# Designing a nanobody against a Tenacibaculum maritimum single-stranded DNA-binding protein

The target is single-stranded DNA-binding protein from Tenacibaculum maritimum: MSSLKNSVTLFGNILNNPKLIPQSNNRKLVVFNFNVVEDYKDSNRKKRVSATIVNVIAWNEKAQYIYDNLKKGTQIAIDGRIKTRQLKIDRNTEYKTEVQIDEFLILNT

The starting nanobody, numbered sequentially rather than by an antibody scheme: QVKLEESGGGLVQAGGSLRLSCAASERTARILNMAWFRQAPGAEREFVAVIKWYKGDTYYADSVKGRFTISRDNAKVTVYLQMNNLKREDTAVYFCAVSRRFRPSTEPERYQYWGQGTQVTVSS

The two are predicted to dock like this:
């Protein structure tokens, strides 16, 4: 049995202009939706393109950079980890799963 | 695409100084790091220094700390390498490189754009 690591590598494009959300203690959070695009071959060996939409976040210097410089349509590669935050609405607890950026590479704008 | 043009190389006596420049042709929004590497004949490209474009933090190879200073001019989209107290082992072709990765790196494969290089020759 092997150990699991919380690590994702994603390629794709930003779906909406990043939103900067100030936090306590001068922390900064950026949030955006991200279209994960990958090629694969199905059972008939045909090349396919799949699209998966994920919520992406980044903190502090990364957040400020992304807010200032990236926009809807920008293509990036992401190395990150999966994080879940809990949302409480009076009657229910909901979970939002997000990809937290550890590192990114700008592919185009 | 980023186009890079190095200048300032030349022949200098040991103990002397030289200042390299590297101008980028594309606007700065996509530049996250600019770095200097060098390559002596028959050797691999070697990291020299890097500056993070957004915040200006700098990092140096141990062999050049205290002698070399990397700096930038945001308006000209230009990075500089001030080389003081030059030694014969500093003789190399010096290359400017740009990364669109957020984190700076000492590894050449992490840089997407490269200049043509400028020769620095340190005589005894």
């Amino acid at each position: 049995m092997s150990s699991l690591k919380n690590s994702v590598t994603l390629f794709g494009n930003i779906l909406n202009n990043p939103k900067l959300i100030p936090q306590s203690n001068n922390r900064k959070l950026v949030v955006f939706n991200f279209n994960v695009v990958e090629d694969y071959k199905d059972s008939n060996r045909k090349k396919r393109v799949s699209a998966t939409i994920v919520n992406v976040i980044a903190w502090n210097e990364k957040a400020q950079y992304i807010y200032d410089n990236l926009k809807k349509g920008t293509q990036i590669a992401i190395d990150g980890r999966i994080k879940t935050r809990q949302l409480k609405i009076d009657r229910n607890t909901e979970y939002k799963t997000e990809v937290q950026i550890d590192e990114f590479l700008i592919l185009n704008t | 695409q980023v186009k890079l043009e190095e200048s300032g190389g030349g022949l200098v006596q040991a103990g002397g100084s030289l200042r390299l420049s590297c101008a980028a042709s594309e606007r700065t929004a996509r530049i996250l790091n600019m770095a200097w590497f060098r390559q002596a004949p028959g050797a691999e490209r070697e990291f020299v220094a890097v500056i993070k474009w957004y915040k200006g933090d700098t990092y140096y190879a141990d062999s050049v700390k205290g002698r070399f200073t990397i700096s930038r001019d945001n308006a000209k989209v230009t990075v500089y390498l001030q080389m003081n107290n030059l030694k014969r082992e500093d003789t190399a072709v010096y290359f400017c490189a740009v990364s669109r990765r957020f984190r700076p790196s000492t590894e050449p494969e992490r840089y997407q754009y490269w200049g043509q290089g400028t020769q620095v020759t340190v005589s005894s």

All structures and binding outcomes here come from computed models of the complex, not from measurements.

## L32G + Y54F + Q112T

How does the starting nanobody fare with L32G + Y54F + Q112T?

It ranks far lower, and the start remains the current lead. Originally, the binder's Leu32 rests against target Tyr65, Phe104 and Ile106, its Tyr54 hydrogen-bonds to target Asp68, and its Gln112 grazes target Leu105. The new design has no reliable modelled placement. Losing leucine's hydrophobic bulk or tyrosine's hydroxyl could matter, but this design cannot separate the swaps.

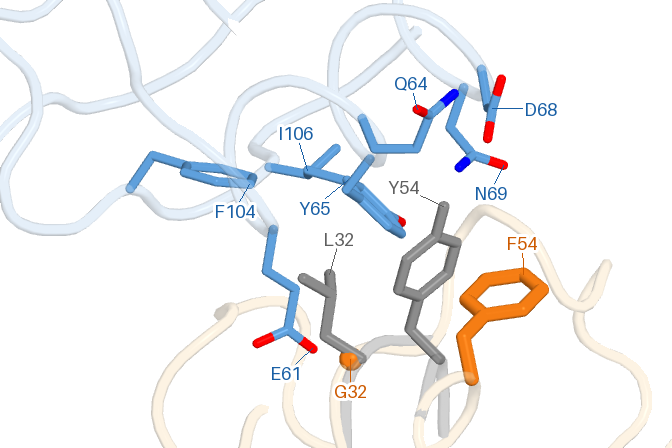
Y54F and L32G are laid onto the earlier pose near target Tyr65, Asp68, Phe104 and Ile106, with old side chains gray, new ones orange and target residues blue. Dashes in these pictures mark polar contacts in a single prediction; the text follows the consensus of the predictions, so the two can differ.

## F102E

What follows when F102E puts a glutamate in CDR3?

Predicted binding is much weaker, so the swap is dropped. The binder's Phe102 nestles among target Glu61, Lys62, Tyr65 and Phe104, while its backbone hydrogen-bonds to target Glu103 and Phe104. With glutamate, no dependable complex emerges. A negative charge probably suits neither the aromatic neighbors nor the nearby acids.

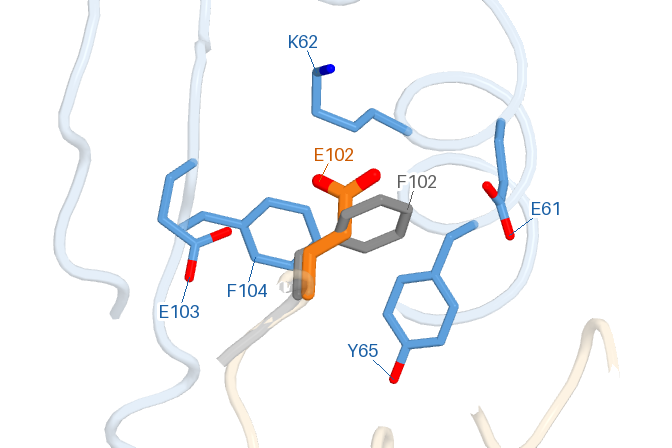
F102E is overlaid on the earlier pose among target Glu61, Lys62, Tyr65 and Phe104.

## L32Y

Where does L32Y, in CDR1, leave the design?

It falls far down the ranking, and leucine stays. The binder's Leu32 meets a hydrophobic patch formed by target Tyr65, Phe104 and Ile106, whereas the tyrosine version cannot be placed with confidence. A larger, rigid ring with a polar tip may fit that patch poorly.

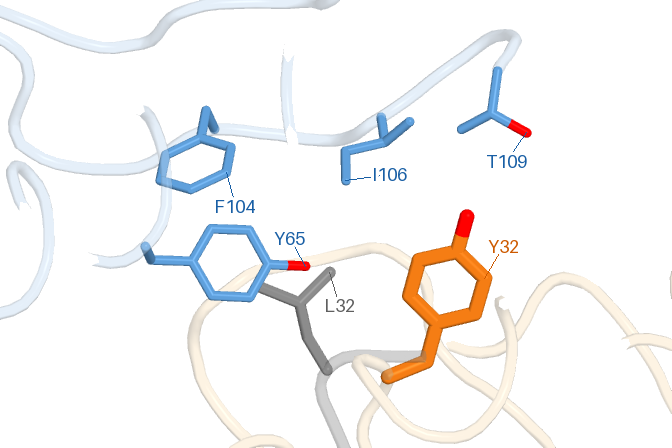
L32Y appears beside target Tyr65, Phe104 and Ile106.

## R30P

What does R30P, also in CDR1, do to predicted binding?

It weakens it greatly, leaving the current lead unchanged. The binder's Arg30 lies against target Thr109, and the proline design finds no convincing position on the target. Proline removes a long, charged side chain and restricts the backbone, either of which might unsettle this loop.

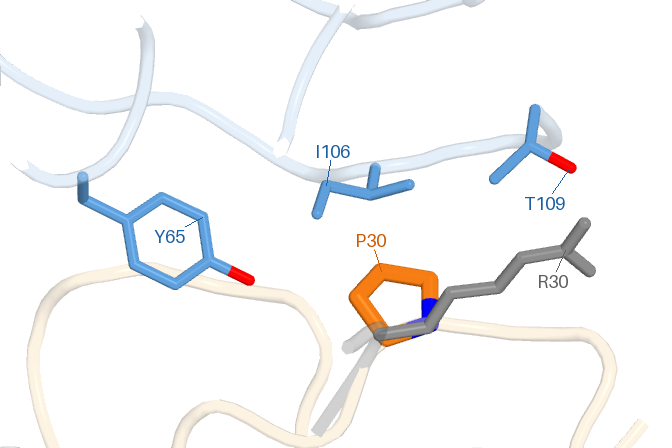
R30P is laid onto the earlier pose near target Tyr65, Ile106 and Thr109.

## R103F

How does the design respond to R103F in CDR3?

It ranks higher and becomes the current lead. The binder's Arg103 hydrogen-bonds to the backbone of target Asp102. Phenylalanine gives up that bond, keeps the packing and backbone hydrogen bond with target Glu103, and adds contact with target Lys62. Lysine and glutamate have hydrocarbon stems beneath their charged tips, which may offer the ring a useful surface.

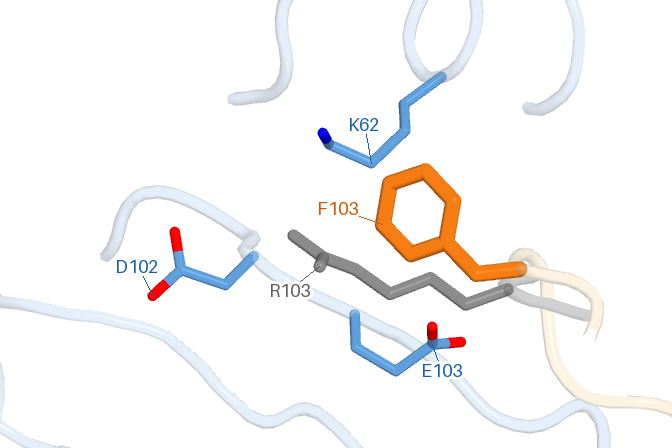
R103F is shown with target Lys62, Asp102 and Glu103.

## K52R

What comes of K52R, which trades one positive side chain for another in CDR2?

Predicted binding is stronger, and K52R joins R103F in the current lead. Both lysine and arginine form a salt bridge with target Glu61. After the swap, however, the binder's Asp57 no longer sits close to that same glutamate. Relief of this like-charge repulsion may explain the gain, perhaps helped by arginine's longer reach.

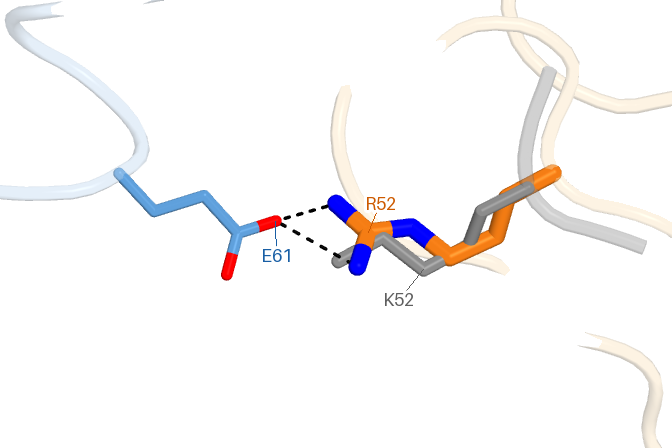
K52R is shown with target Glu61.

## R100N

How does R100N in CDR3 compare with the current lead?

It ranks about the same and is not adopted. Either residue pairs its backbone with that of target Ile106. Asparagine loses arginine's packing on Ile106 and its hydrogen bond to the backbone of target Leu107, but gains contact with target Leu105 and a further bond to the Ile106 backbone. Elsewhere, binder Ala29 gains packing on target Ile106, while binder Arg30 and Leu32 lose target Thr109 and Phe104, respectively. The changes appear to cancel.

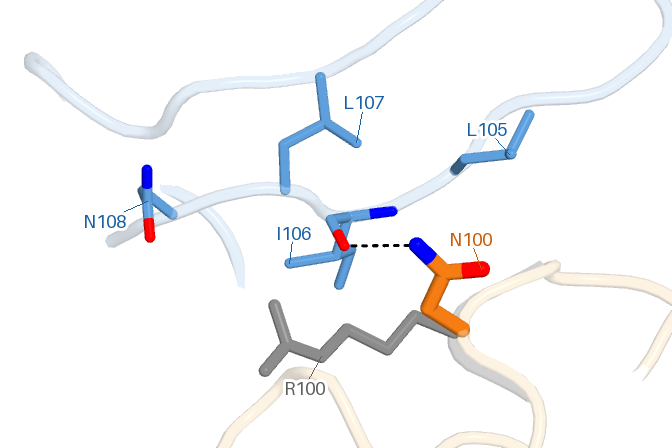
R100N lies alongside target Leu105, Ile106 and Leu107.

## R52Y + Y54K + F102P

What is the combined effect of R52Y + Y54K + F102P?

Predicted binding is far weaker, and none of the swaps is kept. In the current lead, binder Arg52 pairs with target Glu61, binder Tyr54 meets target Tyr65 and Asp68, and binder Phe102 bonds backbone to backbone with target Phe104. The new design yields no trustworthy arrangement. Tyrosine cannot form the salt bridge, lysine has no ring, and proline has no backbone NH to donate, so any of them could contribute.

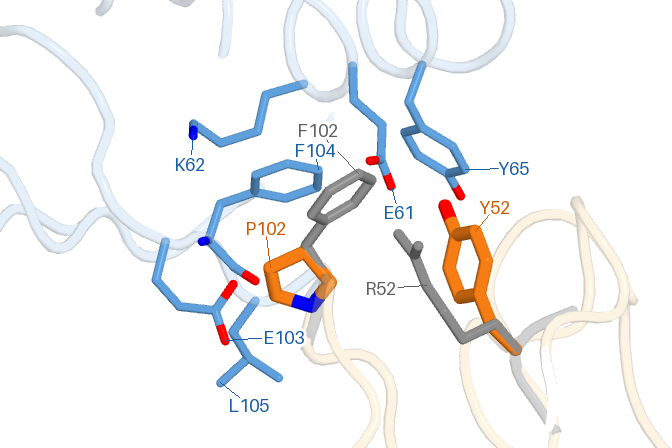
F102P and R52Y are overlaid on the earlier pose near target Glu61, Lys62, Tyr65 and Phe104.

## R101I + F102Y + F103Y

How does CDR3 take the neighboring swaps R101I + F102Y + F103Y?

The design ranks far lower and is set aside. The binder's Ile101 keeps arginine's contact with target Leu105 and adds target Glu103. Its Tyr102 retains the backbone bonds but loses packing on target Glu61, and its Tyr103 gains a hydrogen bond to target Lys62. These modest shifts do not explain so large a drop. A lost positive charge or an awkwardly buried hydroxyl could be involved, but neither is isolated here.

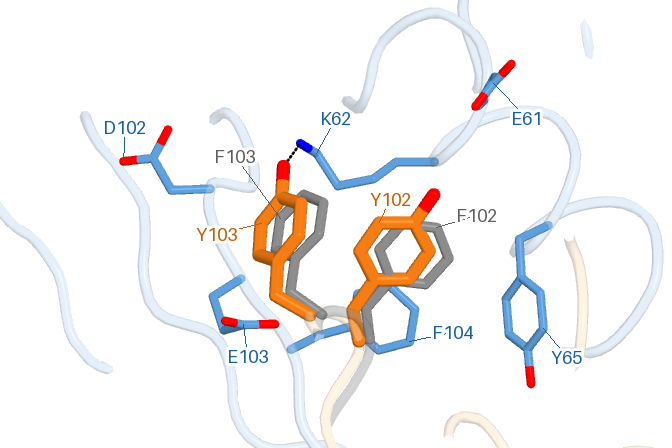
F102Y and F103Y appear with target Glu61, Lys62, Tyr65, Glu103 and Phe104.

## Q112T

What does Q112T do on its own?

It lowers the ranking, so glutamine stays. The binder's Gln112, late in CDR3, only brushes target Leu105, and threonine makes no lasting contact. Binder Leu32 also loses target Phe104, and binder Tyr54 loses its hydrogen bond to target Asp68. The shorter, branched residue may act indirectly by shifting how the nanobody sits.

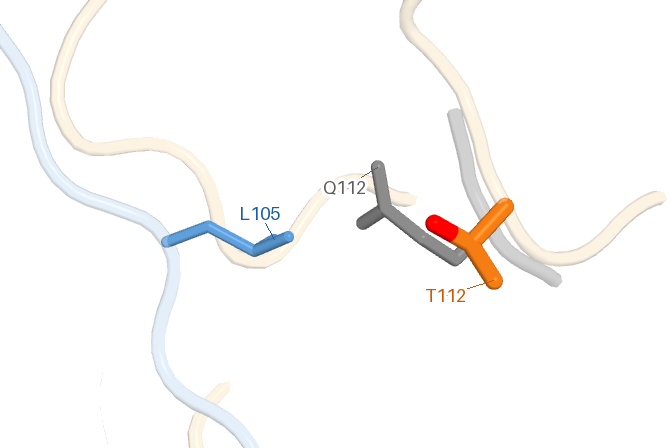
Q112T is shown with target Leu105.

## Y54L

Where does a design with Y54L in CDR2 rank?

It lands far below the current lead, which keeps its tyrosine. Both side chains lie against target Tyr65, but only the binder's Tyr54 hydrogen-bonds to target Asp68. Hydrophobic contact alone seems insufficient here, although the swap does not distinguish the value of the hydroxyl from that of the flat ring.

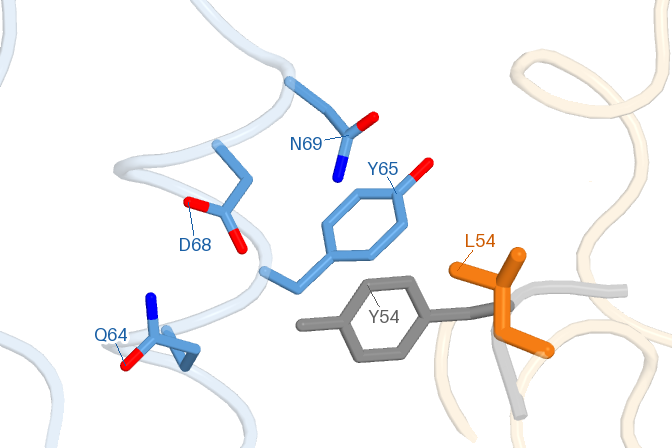
Y54L appears beside target Gln64, Tyr65, Asp68 and Asn69.

## A29L

What changes when A29L enlarges a CDR1 side chain?

Predicted binding is essentially unchanged, and the current lead stands. The binder's Ala29 only skims target Tyr65 and Ile106, and leucine finds no consistent partner. Binder Arg30 also loses contact with target Thr109. The added hydrophobic bulk apparently has little to rest on in this design.

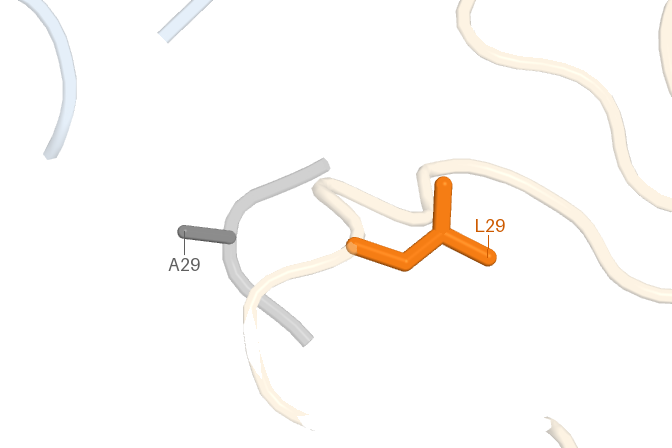
A29L is shown with the old binder laid onto the new pose and no target residue near enough to draw.

## A29L + R100N + Y113D

What happens when A29L + R100N + Y113D are made together?

The design ranks higher, and all three swaps enter the current lead. The binder's Leu29 lightly touches target Asn69 and Leu70 as well as Tyr65 and Ile106, which alanine already reaches. Binder Asn100 again replaces arginine's side-chain contacts with packing on target Leu105 and a bond to the backbone of target Ile106. Binder Arg30 and Leu32 again lose target Thr109 and Phe104.

Neither tyrosine nor aspartate at binder position 113 holds a contact with the target. Since A29L and R100N are each neutral alone, the gain could reflect their cooperation, an indirect effect of Y113D, or both.

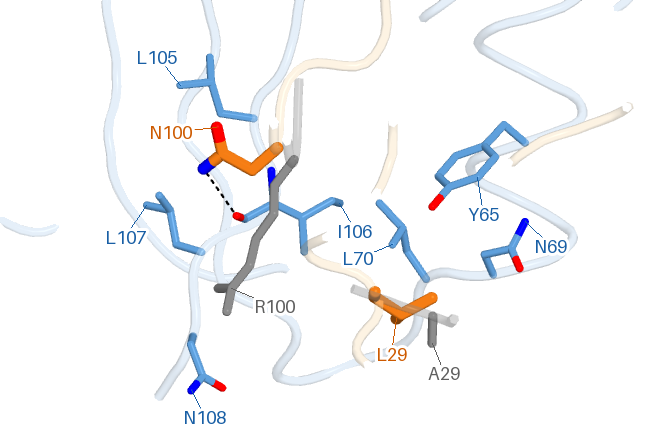
R100N and A29L appear with target Tyr65, Asn69, Leu70, Leu105 and Ile106.

## F103V

How does F103V, a smaller hydrophobic residue in CDR3, perform?

Predicted binding is weaker, so phenylalanine is retained. Valine preserves the packing and backbone hydrogen bond with target Glu103 but lacks the contact that binder Phe103 makes with target Lys62. This suggests that the ring's reach and breadth matter beyond hydrophobicity alone.

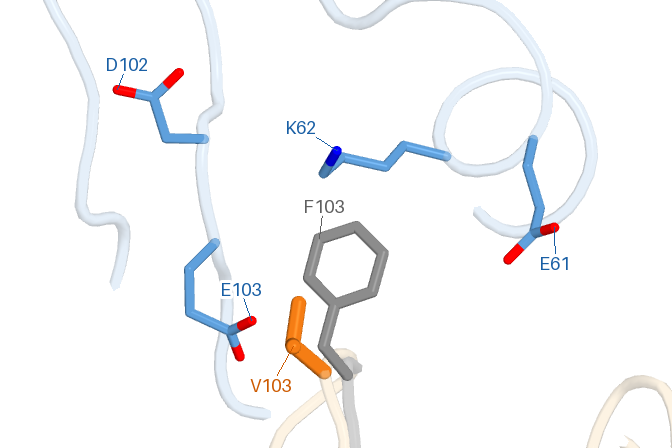
F103V is shown near target Glu61, Lys62, Asp102 and Glu103.

## R101N

What is the effect of R101N in the same loop?

The ranking drops sharply, and arginine stays. Both residues lie against target Leu105, so the contacts do not account for the result. One possibility is that the binder's Arg101 offers a favorable positive charge near target Asp79 and Glu103. That would fit the earlier design containing R101I, though no salt bridge is seen.

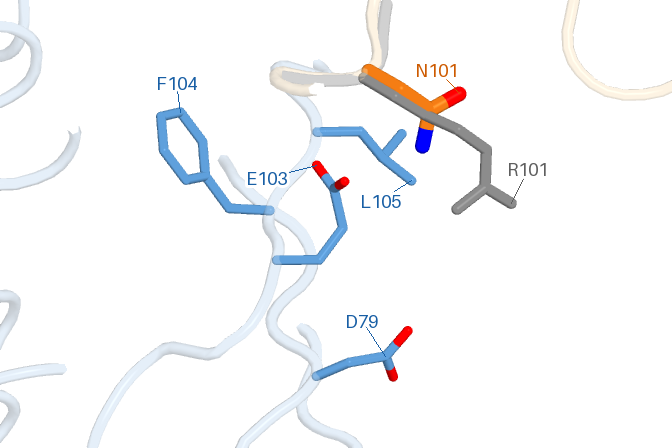
R101N appears with target Asp79, Glu103, Phe104 and Leu105.

## F102E with Phe103 alongside

How does F102E fare now that the binder has a phenylalanine next door?

Predicted binding is again far weaker, and the swap is discarded. The binder's Phe102 still sits among target Glu61, Lys62, Tyr65 and Phe104, and glutamate again leaves the complex without a reliable model. The swaps adopted since the start apparently cannot make up for an acid in place of this ring.

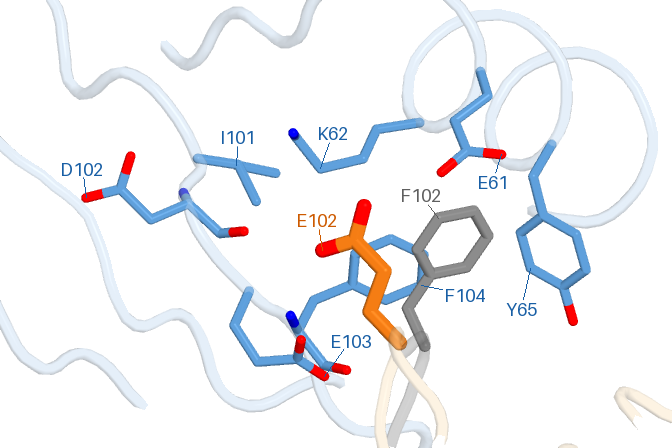
F102E is laid onto the preceding lead's pose among target Glu61, Lys62, Tyr65 and Phe104.

## T106E

What does T106E, a glutamate farther along CDR3, do to the ranking?

It leaves it about level, and the swap is not taken up. Neither threonine nor glutamate at binder position 106 has a persistent contact with the target, which probably explains why the charge is tolerated.

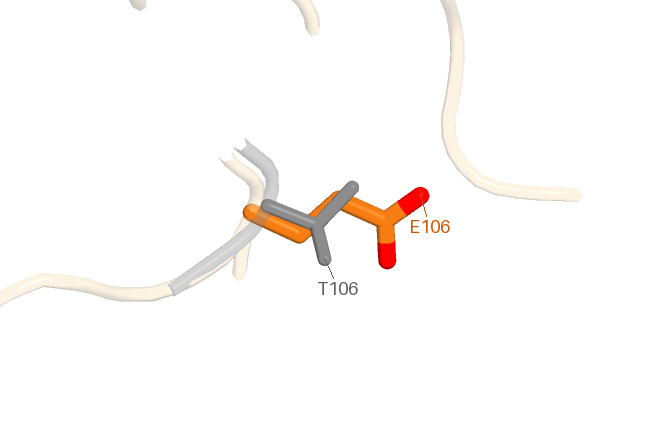
T106E is shown with no target residue close enough to draw.

## R30L

How does R30L in CDR1 compare with the current lead?

It ranks lower, so arginine remains. The binder's Arg30 now rests on target Ile106 and Leu107, and leucine touches the same residues, leaving the loss unexplained by contacts. Arginine's length or charge may help, which would also fit the result with proline.

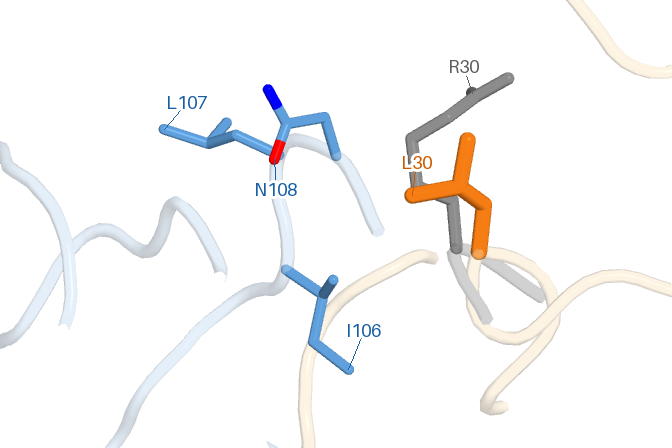
R30L appears beside target Ile106, Leu107 and Asn108.

## What this target wants from a binder

The best design overall carries A29L + K52R + R100N + R103F + Y113D. It ranks far higher than the start, and its interface is predicted with confidence.

Its sequence is: QVKLEESGGGLVQAGGSLRLSCAASERTLRILNMAWFRQAPGAEREFVAVIRWYKGDTYYADSVKGRFTISRDNAKVTVYLQMNNLKREDTAVYFCAVSNRFFPSTEPERYQDWGQGTQVTVSS

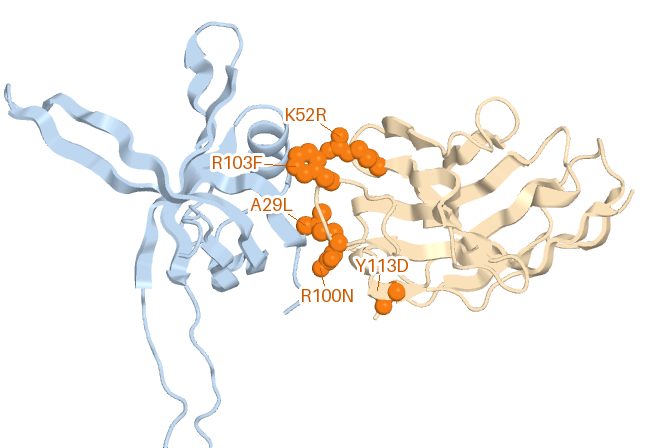
The whole final complex shows the target in pale blue, the binder in pale orange and side chains that differ from the start as orange spheres.

The predictions favor a CDR3 that runs along the target strand from Glu103 to Ile106, with binder positions 100 and 102 pairing backbone to backbone. They favor phenylalanine at 102, reaching target Phe104 and the helix bearing Lys62 and Tyr65, flanked by arginine at 101 and another phenylalanine at 103. Binder position 100 accepts arginine or asparagine, the latter coming out ahead only alongside A29L and Y113D.

Around this core, the models prefer binder Leu32 against target Tyr65 and Ile106, binder Arg52 opposite target Glu61, and binder Arg30 over target Ile106 and Leu107. They also prefer binder Tyr54 against target Tyr65, although its hydrogen bond to target Asp68 is absent from the final model.

On the binder, the predictions argue against glutamate at 102, tyrosine at 32 and proline at 30, and against the smaller side chains tried singly at 30, 54, 101, 103 and 112. Several of those smaller residues still touch the same target partner, so keeping a contact is not enough to preserve predicted binding.